Nanobody substitutions against a Bacillaceae transposase

Target, a Bacillaceae transposase (possibly a single domain): MMKRGERMKTTRACKINSITKEQTEALITLIRTFESAKRYSFNRLIEGENEKELIKKLQLKYLLNKRFCEDAVLRAQTILSSQKELLPV

Starting nanobody, numbered sequentially like the target: EVQLVESGGGLVQPGGSLRLSCAASGFSLSYYDMSWVRQAPGKGLEWIGRIYMFGNIDYNPSLKSLVTISRDNSKNTLYLQMNSLRAEDTATYYCARENIETFELAYWGQGTTVTVSS

Structure prediction before any mutation:
């Protein structure tokens, strides 16, 4: 039987917590991957690389769909524009 | 716990070569951008290069001809190959995990010291 009235339980609670933890790790991994792509893009834009070629590189290297790659390059462009007076070392 | 342990430093003659290692534990190198930095005695930090999580590498242009960064994901270990060493390369060498959001270095190893004697 699955329940006895109170929810606390053993196996299902552990699986729910485990699934939630794994979903959280997957989200953190995706965020980390996006930030790496953004960092890579920023440095390539400083070097003058063409945006369309950069988006293709990201799709191949990061295994991200095209929309995420476009967003990473766009965000890198925004950072570069806001930091033109103070470039990071 | 996250740990980075550099090794492979020592005394080397000018013109020599040396390979440094950075063993990571508590996280997988394949999920982070990683950097090598060095600090000569009495000097500030100098960035050597970065390996991105997907394996591409950026180098400090002034050091690019002297160094090669590589990674072995199965051993969770980062490497720095240095060639044609000179006295000015005497320094403590650190590997570091880069901050996700701020381009800062978040975790550092204890360092390994390279001394190039003439």
């Amino acid at each position: 039987m699955m329940k006895r009235g109170e929810r606390m339980k053993t196996t299902r609670a552990c699986k729910i917590n485990s699934i939630t933890k794994e979903q959280t790790e997957a989200l953190i991994t995706l965020i980390r991957t996006f930030e790496s792509a953004k960092r890579y893009s920023f440095n390539r834009l400083i070097e003058g690389e063409n945006e369309k070629e950069l988006i293709k590189k990201l799709q191949l290297k990061y295994l991200l769909n095209k929309r995420f790659c476009e967003d990473a390059v766009l965000r890198a462009q925004t950072i570069l524009s806001s930091q033109k007076e103070l470039l990071p070392v | 716990e996250v740990q980075l342990v550099e090794s492979g430093g020592g005394l080397v003659q000018p013109g020599g070569s040396l390979r440094l290692s950075c063993a990571a534990s508590g996280f997988s190198l394949s999920y982070y951008d990683m950097s090598w930095v060095r600090q000569a005695p009495g000097k500030g930090l100098e960035w050597i290069g970065r390996i991105y999580m997907f394996g591409n590498i950026d180098y400090n242009p002034s050091l690019k001809s002297l160094v090669t960064i590589s990674r072995d994901n199965s051993k969770n270990t980062l490497y720095l190959q240095m060639n044609s060493l000179r006295a000015e390369d005497t320094a403590t060498y650190y590997c570091a995990r880069e901050n996700i959001e701020t381009f800062e270095l978040a975790y550092w190893g204890q360092g390994t010291t390279v001394t190039v004697s003439s």

All structures and effects on binding described here are computed predictions, not laboratory measurements.

1. What happens when the nanobody takes Met53Phe in CDR2 and Phe103Gly in CDR3? Prediction: this candidate scores below the starting design, which is kept. Met53 originally lies against target Thr33, Ser36 and Tyr62, and Phe103 against target Arg39 and Phe42. The candidate cannot be placed reliably on the target, so its contacts are unknown, and neither substitution can be blamed alone.

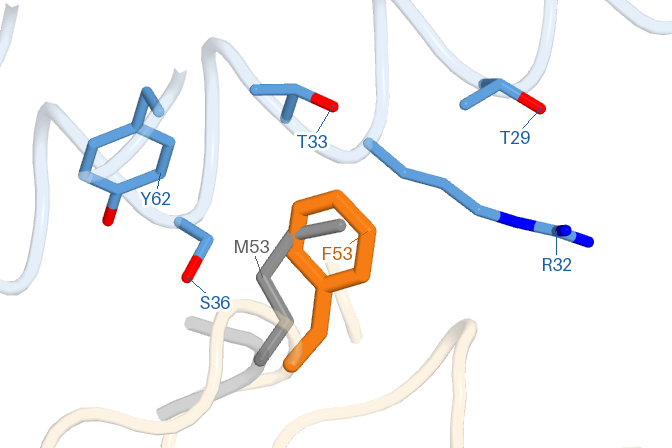
Met53Phe, with the old side chain in gray, the new one in orange, and target residues including Thr33, Ser36 and Tyr62 in blue. Throughout, dashed lines are the polar contacts of just the one model drawn; some don't hold up in repeat predictions, and the text doesn't count them.

2. What does Met53Ile do on its own? Prediction: binding is essentially unchanged, and the starting design stays. Ile53 gives up target Thr33 and Tyr62, but touches Arg32 and Ser36 and makes a backbone hydrogen bond with the latter. The gains and losses may roughly cancel.

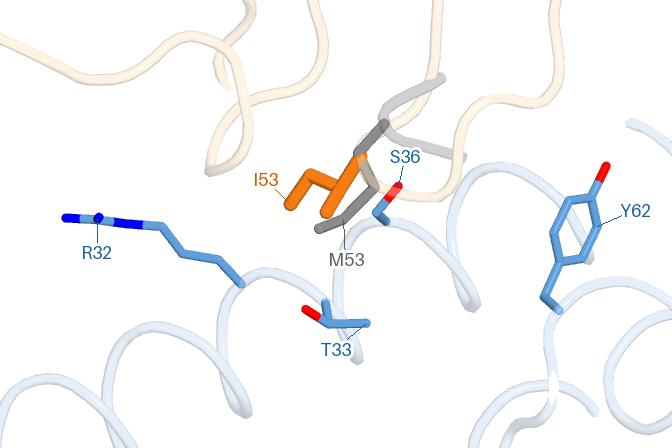
Met53Ile beside target Arg32, Thr33, Ser36 and Tyr62.

3. How does Asp33Phe in CDR1 fare? Prediction: it is strongly deleterious and is dropped. The binder's Asp33 hydrogen-bonds to target Ser36 and forms a salt bridge with Arg39. Phenylalanine is bulkier and can make neither interaction, which may be why no dependable complex emerges.

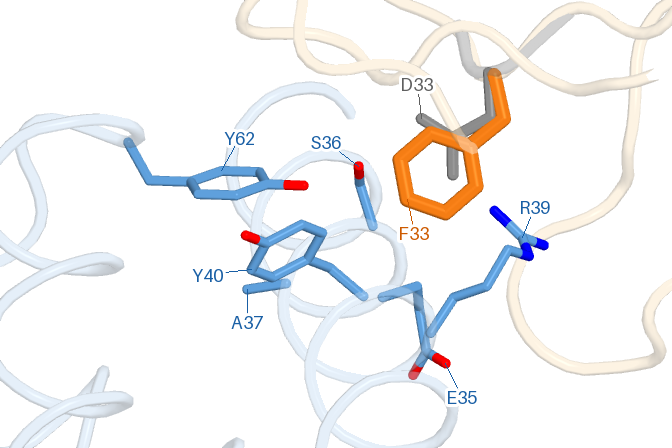
Asp33Phe, laid onto the earlier design's pose, near target Ser36, Arg39 and Tyr40.

4. What follows from pairing Phe54Leu in CDR2 with Phe103Gly? Prediction: the pair is about neutral and is not adopted. Phe54 touches target Tyr40, Lys61 and Tyr62, whereas Leu54 reaches only Tyr62. Gly103 just grazes target Arg39, where the ring had covered Arg39 and Phe42. These thinner contacts do not explain the level result. Since glycine at 103 is tolerated here, Met53Phe becomes the likelier problem in candidate 1, though it was not tested alone.

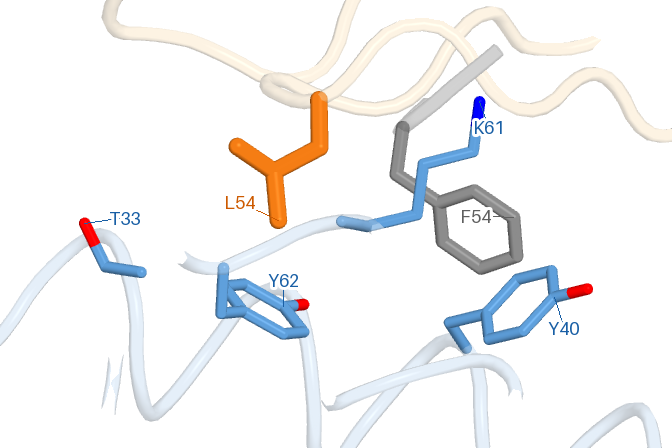
Phe54Leu with target Thr33, Tyr40, Lys61 and Tyr62.

5. What is the effect of Phe54Ile? Prediction: binding is improved, and this candidate becomes the best design so far. Ile54 meets the same target residues as the phenylalanine did, Tyr40, Lys61 and Tyr62, while the nanobody shifts its position. A compact, branched hydrophobic side chain may fit better among the two rings and the lysine, although the contact partners alone do not account for the gain.

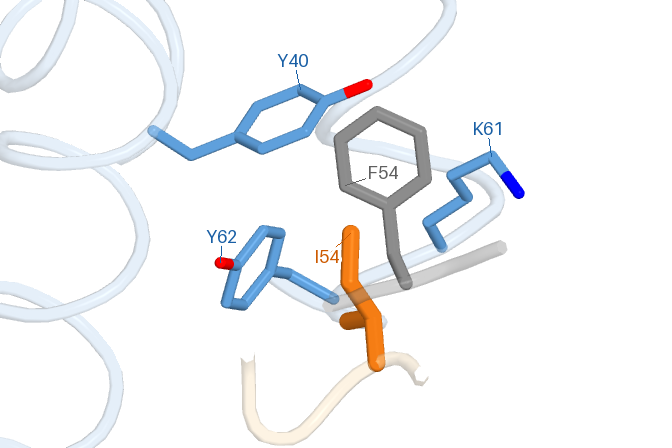
Phe54Ile with target Tyr40, Lys61 and Tyr62.

6. How does the Ile54 design respond to Asp33Ile plus Ala106Asp in CDR3? Prediction: the candidate scores far below it and is set aside. No trustworthy placement is found. Isoleucine cannot reproduce the polar bonds from Asp33 to target Ser36 and Arg39. Ala106 has no steady contact with the target, but a charge there could disturb its loop, so either substitution may contribute.

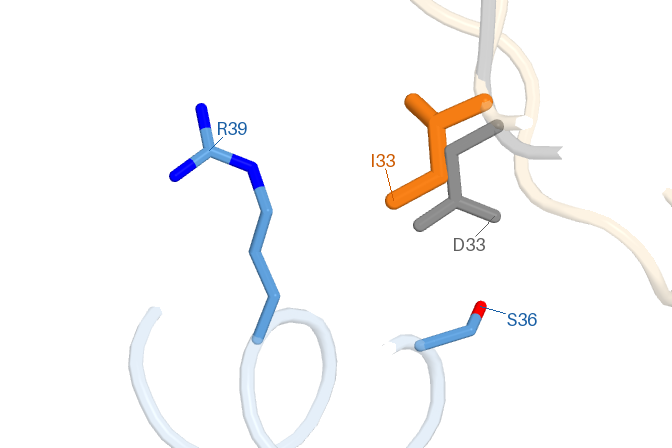
Asp33Ile next to target Ser36 and Arg39.

7. What does Asp33Asn do? Prediction: binding is greatly reduced, so aspartate stays. Asparagine is nearly the same size and could in principle still hydrogen-bond to target Ser36, yet the complex becomes uncertain. The amide removes the charge facing target Arg39 and turns a hydrogen-bond acceptor into a donor. This suggests that the position depends on the carboxylate's chemistry as well as any fit of shape.

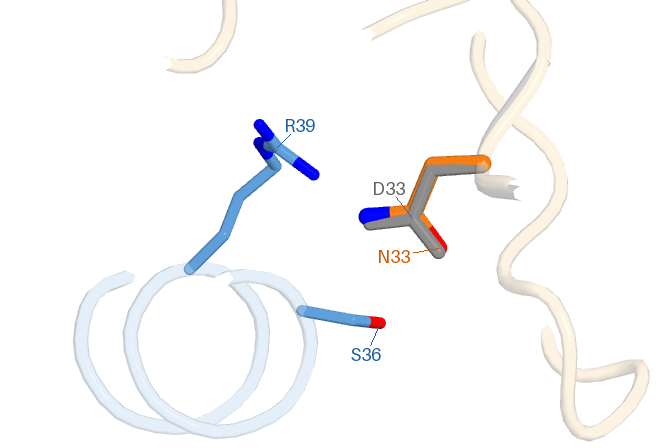
Asp33Asn, overlaid on the earlier design's pose, with target Ser36 and Arg39.

8. Where does Tyr52Asn in CDR2 rank? Prediction: it scores below the best design so far and is not kept. Tyr52 rests against target Arg39 and Tyr40 and hydrogen-bonds to Asn43. The shorter Asn52 bonds to target Tyr62 instead, the nanobody moves, and its Asn99 loses a backbone hydrogen bond with target Arg39. A new bond from binder Asp58 to target Asn43 apparently does not make up for the missing ring.

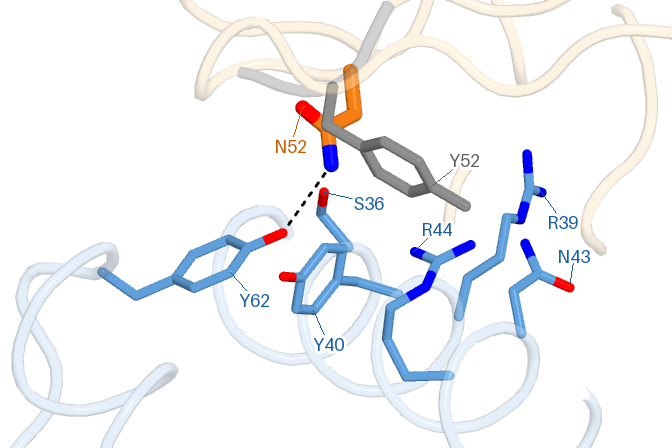
Tyr52Asn among target Arg39, Tyr40, Asn43 and Tyr62.

9. What comes of Tyr52Leu together with Ile100Asn in CDR3? Prediction: the combination is strongly deleterious and is discarded. Leucine lacks the hydroxyl that Tyr52 offers target Asn43, while asparagine puts a polar group where Ile100 lay against target Glu35. No reliable binding geometry is obtained, and the two effects cannot be separated.

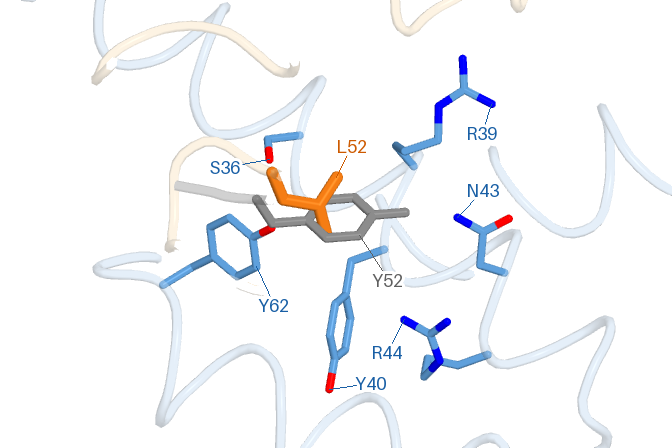
Tyr52Leu near target Arg39, Tyr40 and Asn43.

10. How does Asn56Tyr in CDR2 fare? Prediction: it scores above the best design so far and is carried forward with Ile54. Asn56 touches only target Tyr40, whereas Tyr56 spans Tyr40 and Arg44. As the nanobody shifts, its Met53 gains contact with target Arg32 and its Glu98 loses a salt bridge to target Arg39. The broad ring probably helps by giving both an aromatic side chain and an arginine a surface to lie against.

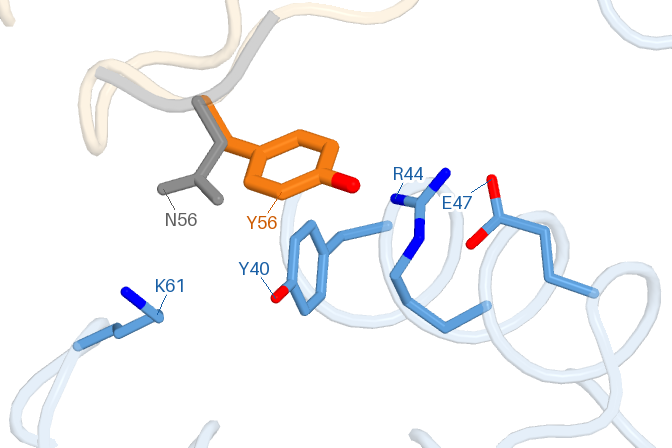
Asn56Tyr with target Tyr40, Arg44, Glu47 and Lys61.

11. What happens with Arg50Tyr in CDR2 and Thr102Gly in CDR3? Prediction: the pair is beneficial, and both join the best design so far. Arg50 held a positive charge close to the positive target Arg39. Tyr50 keeps that contact and adds a hydrogen bond, without the like charge. Gly102 loses the backbone hydrogen bond that Thr102 made with Arg39, and the same arginine loses its salt bridge with binder Asp33 and its backbone bond with Asn99. At target Arg32, a hydrogen bond from binder Tyr32 replaces a backbone bond with Tyr31. Relief of repulsion is a plausible reason for the gain, but a more flexible CDR3 may also matter.

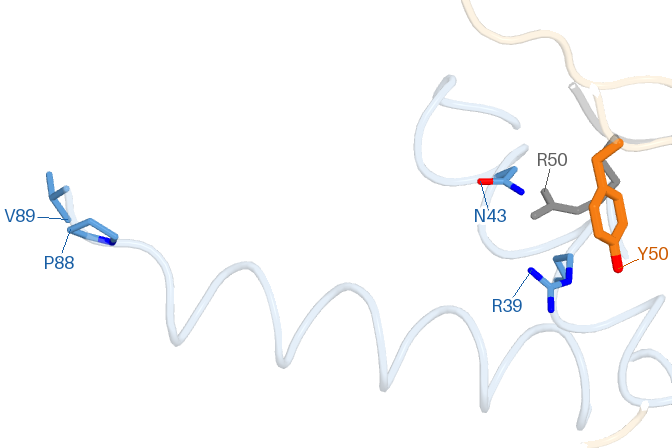
Arg50Tyr with target residues including Arg39 and Asn43.

12. What do Asp33Tyr and Tyr56Ala do to this design? Prediction: binding is sharply reduced, and neither is retained. The first replaces the hydrogen-bond partner of target Ser36 with a large ring, and the second removes the ring that covered target Tyr40 and Arg44. Either could be costly, and the modelled complex is too uncertain to show what replaces these contacts.

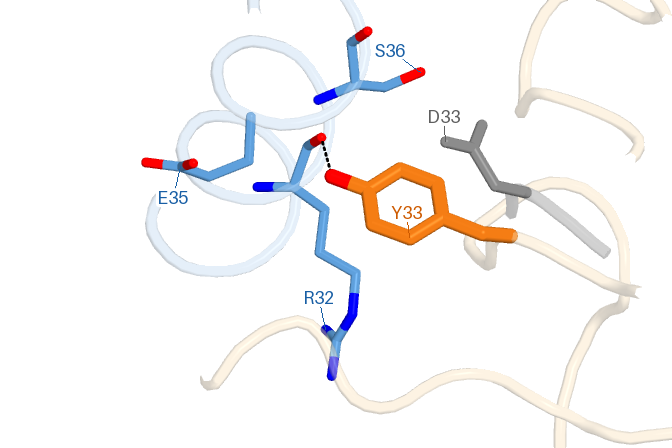
Asp33Tyr near target Arg32, Glu35 and Ser36.

13. How does Tyr52Asn fare with Tyr50, Tyr56 and Gly102 in place? Prediction: it scores far below the best design so far, so Tyr52 stays. The substitution again removes the side chain that engages target Arg39, Tyr40 and Asn43, and unlike candidate 8 it yields no credible alternative arrangement. The nearby binder tyrosines seem unable to stand in for it.

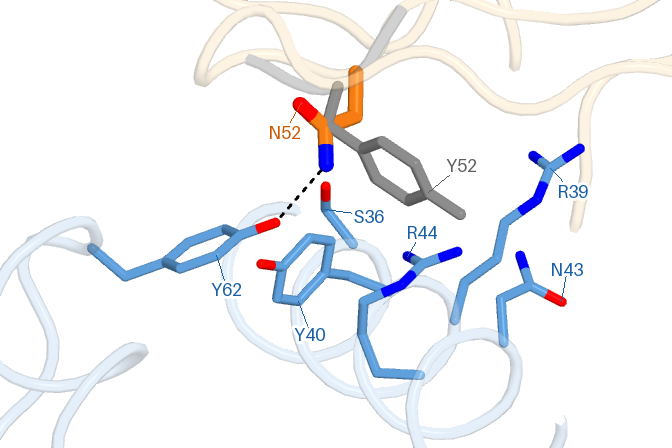
Tyr52Asn with target Ser36, Arg39, Tyr40, Asn43, Arg44 and Tyr62.

14. What is the effect of Asp33Leu? Prediction: it is strongly deleterious and is rejected. In the best design so far, Asp33 touches and hydrogen-bonds to target Ser36 but no longer pairs with Arg39. Leucine still leaves the nanobody without a reliable placement, so that salt bridge is unlikely to be the whole reason for favoring aspartate. Its polar fit at Ser36 probably matters too.

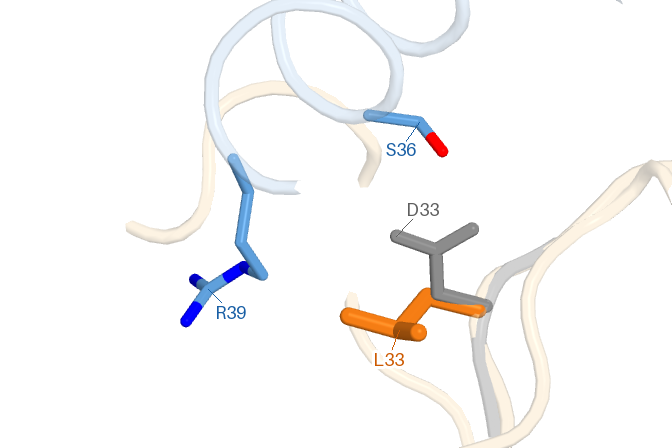
Asp33Leu, superposed on the earlier design's pose, beside target Ser36 and Arg39.

15. What results from Tyr32Asp in CDR1 with Tyr50Asp? Prediction: binding is reduced, and both tyrosines are kept. The binder's Asp32 stays against target Arg32, exchanging the tyrosine's hydrogen bond for a salt bridge. Asp50 makes no lasting contact, whereas Tyr50 lay against target Arg39 and bonded to it. The nanobody shifts, restoring the salt bridge from Asp33 to target Arg39 but bringing its own Arg97 near target Arg32. The added charge pairs appear not to offset the lost rings and the new repulsion.

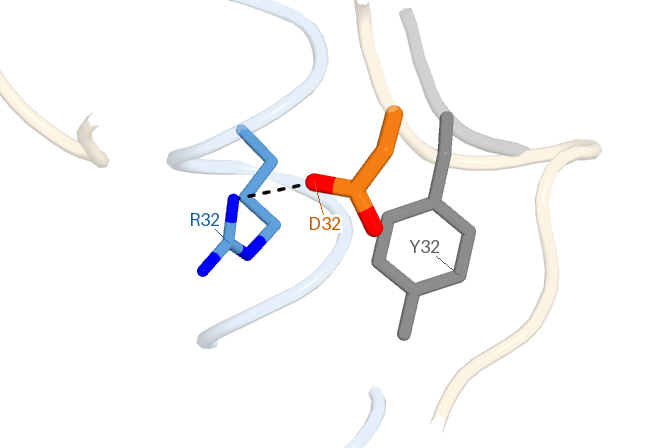
Tyr32Asp facing target Arg32.

16. How do Asp33Ser and Asp58Asn in CDR2 perform together? Prediction: the candidate scores far below the best design so far and is dropped. Serine shortens the side chain facing target Ser36. Asp58 hydrogen-bonds to target Asn43 and forms a salt bridge with Arg44, while sitting near the like-charged Glu47, so asparagine would remove both an attraction and a repulsion. With no dependable structure, the share of each substitution is unknown.

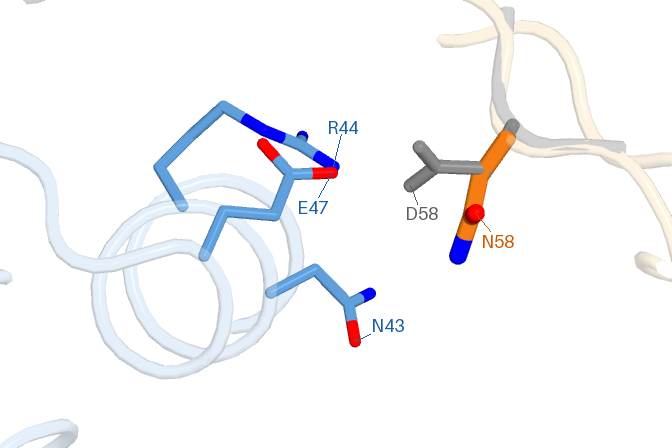
Asp58Asn, laid onto the earlier design's pose, with target Asn43, Arg44 and Glu47.

17. What happens with Tyr52Arg and Phe103Leu? Prediction: binding is greatly reduced, and the pair is not adopted. Arginine brings a positive charge to where Tyr52 lay against target Arg39, while Phe103 by now only brushes target Ile31. Position 52 is thus the likelier cause, but the substitutions come together and their new contacts cannot be determined.

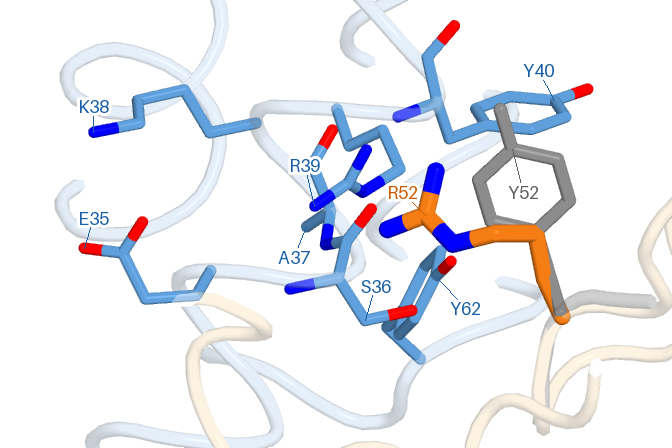
Tyr52Arg, overlaid on the earlier design's pose, near target Ser36, Arg39 and Tyr40.

18. What follows from Tyr52Ile with Glu104Leu in CDR3? Prediction: the pair is strongly deleterious, and the best design so far stands. Isoleucine cannot supply the ring of Tyr52 or its hydrogen bond to target Asn43. Glu104 touches target Ile28 and forms a salt bridge with Arg32, which leucine cannot make. Both losses may count, and no convincing complex is modelled.

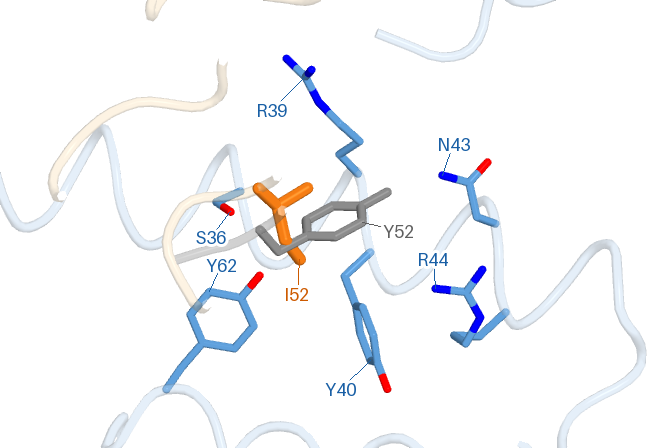
Tyr52Ile beside target Arg39, Tyr40 and Asn43.

The overall best design is candidate 11, which carries Arg50Tyr, Phe54Ile, Asn56Tyr and Thr102Gly. It scores far above the starting design, and its interface is predicted with confidence.

Final sequence: EVQLVESGGGLVQPGGSLRLSCAASGFSLSYYDMSWVRQAPGKGLEWIGYIYMIGYIDYNPSLKSLVTISRDNSKNTLYLQMNSLRAEDTATYYCARENIEGFELAYWGQGTTVTVSS

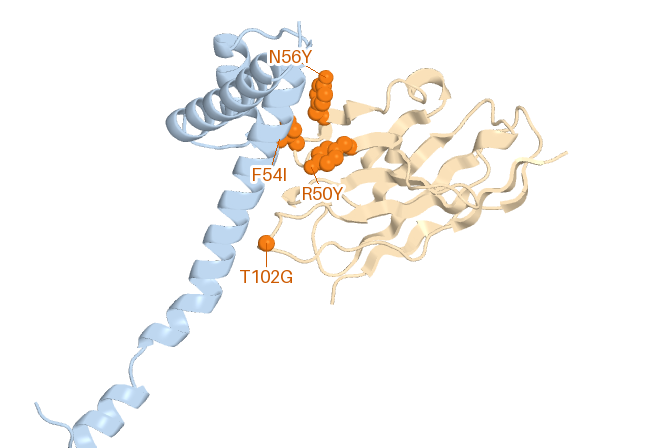
The whole final complex, with the target in pale blue, the binder in pale orange, and the side chains that differ from the start as orange spheres.

On this helical, arginine-rich face of the target, the predictions favor a binder built around Asp33 and Tyr52. Aspartate supplies a short polar contact with target Ser36, and every candidate that replaces it scores far lower, even with asparagine. Tyrosine at 52 offers a ring to target Arg39 and Tyr40 and a hydrogen bond to Asn43. Every candidate without it scores lower, although only asparagine is tested there alone.

Around these, the predictions favor isoleucine at 54 against target Tyr40, Lys61 and Tyr62, and tyrosine at 56 across Tyr40 and Arg44. Tyrosine at 50, facing target Arg39, is preferred to arginine when accompanied by Gly102. The best design also keeps Tyr32 and Glu104 on target Arg32, Asp58 on target Asn43 and Arg44, and Ile100 on target Ile31 and Arg32, though their individual contributions are not isolated. In the starting design, position 53 accepts isoleucine, and 103 accepts glycine alongside Leu54.

The predictions argue against replacing Asp33 or Tyr52 and, more tentatively, against placing a positive charge beside target Arg39 or trading well-seated tyrosines for acidic residues simply because the target is basic.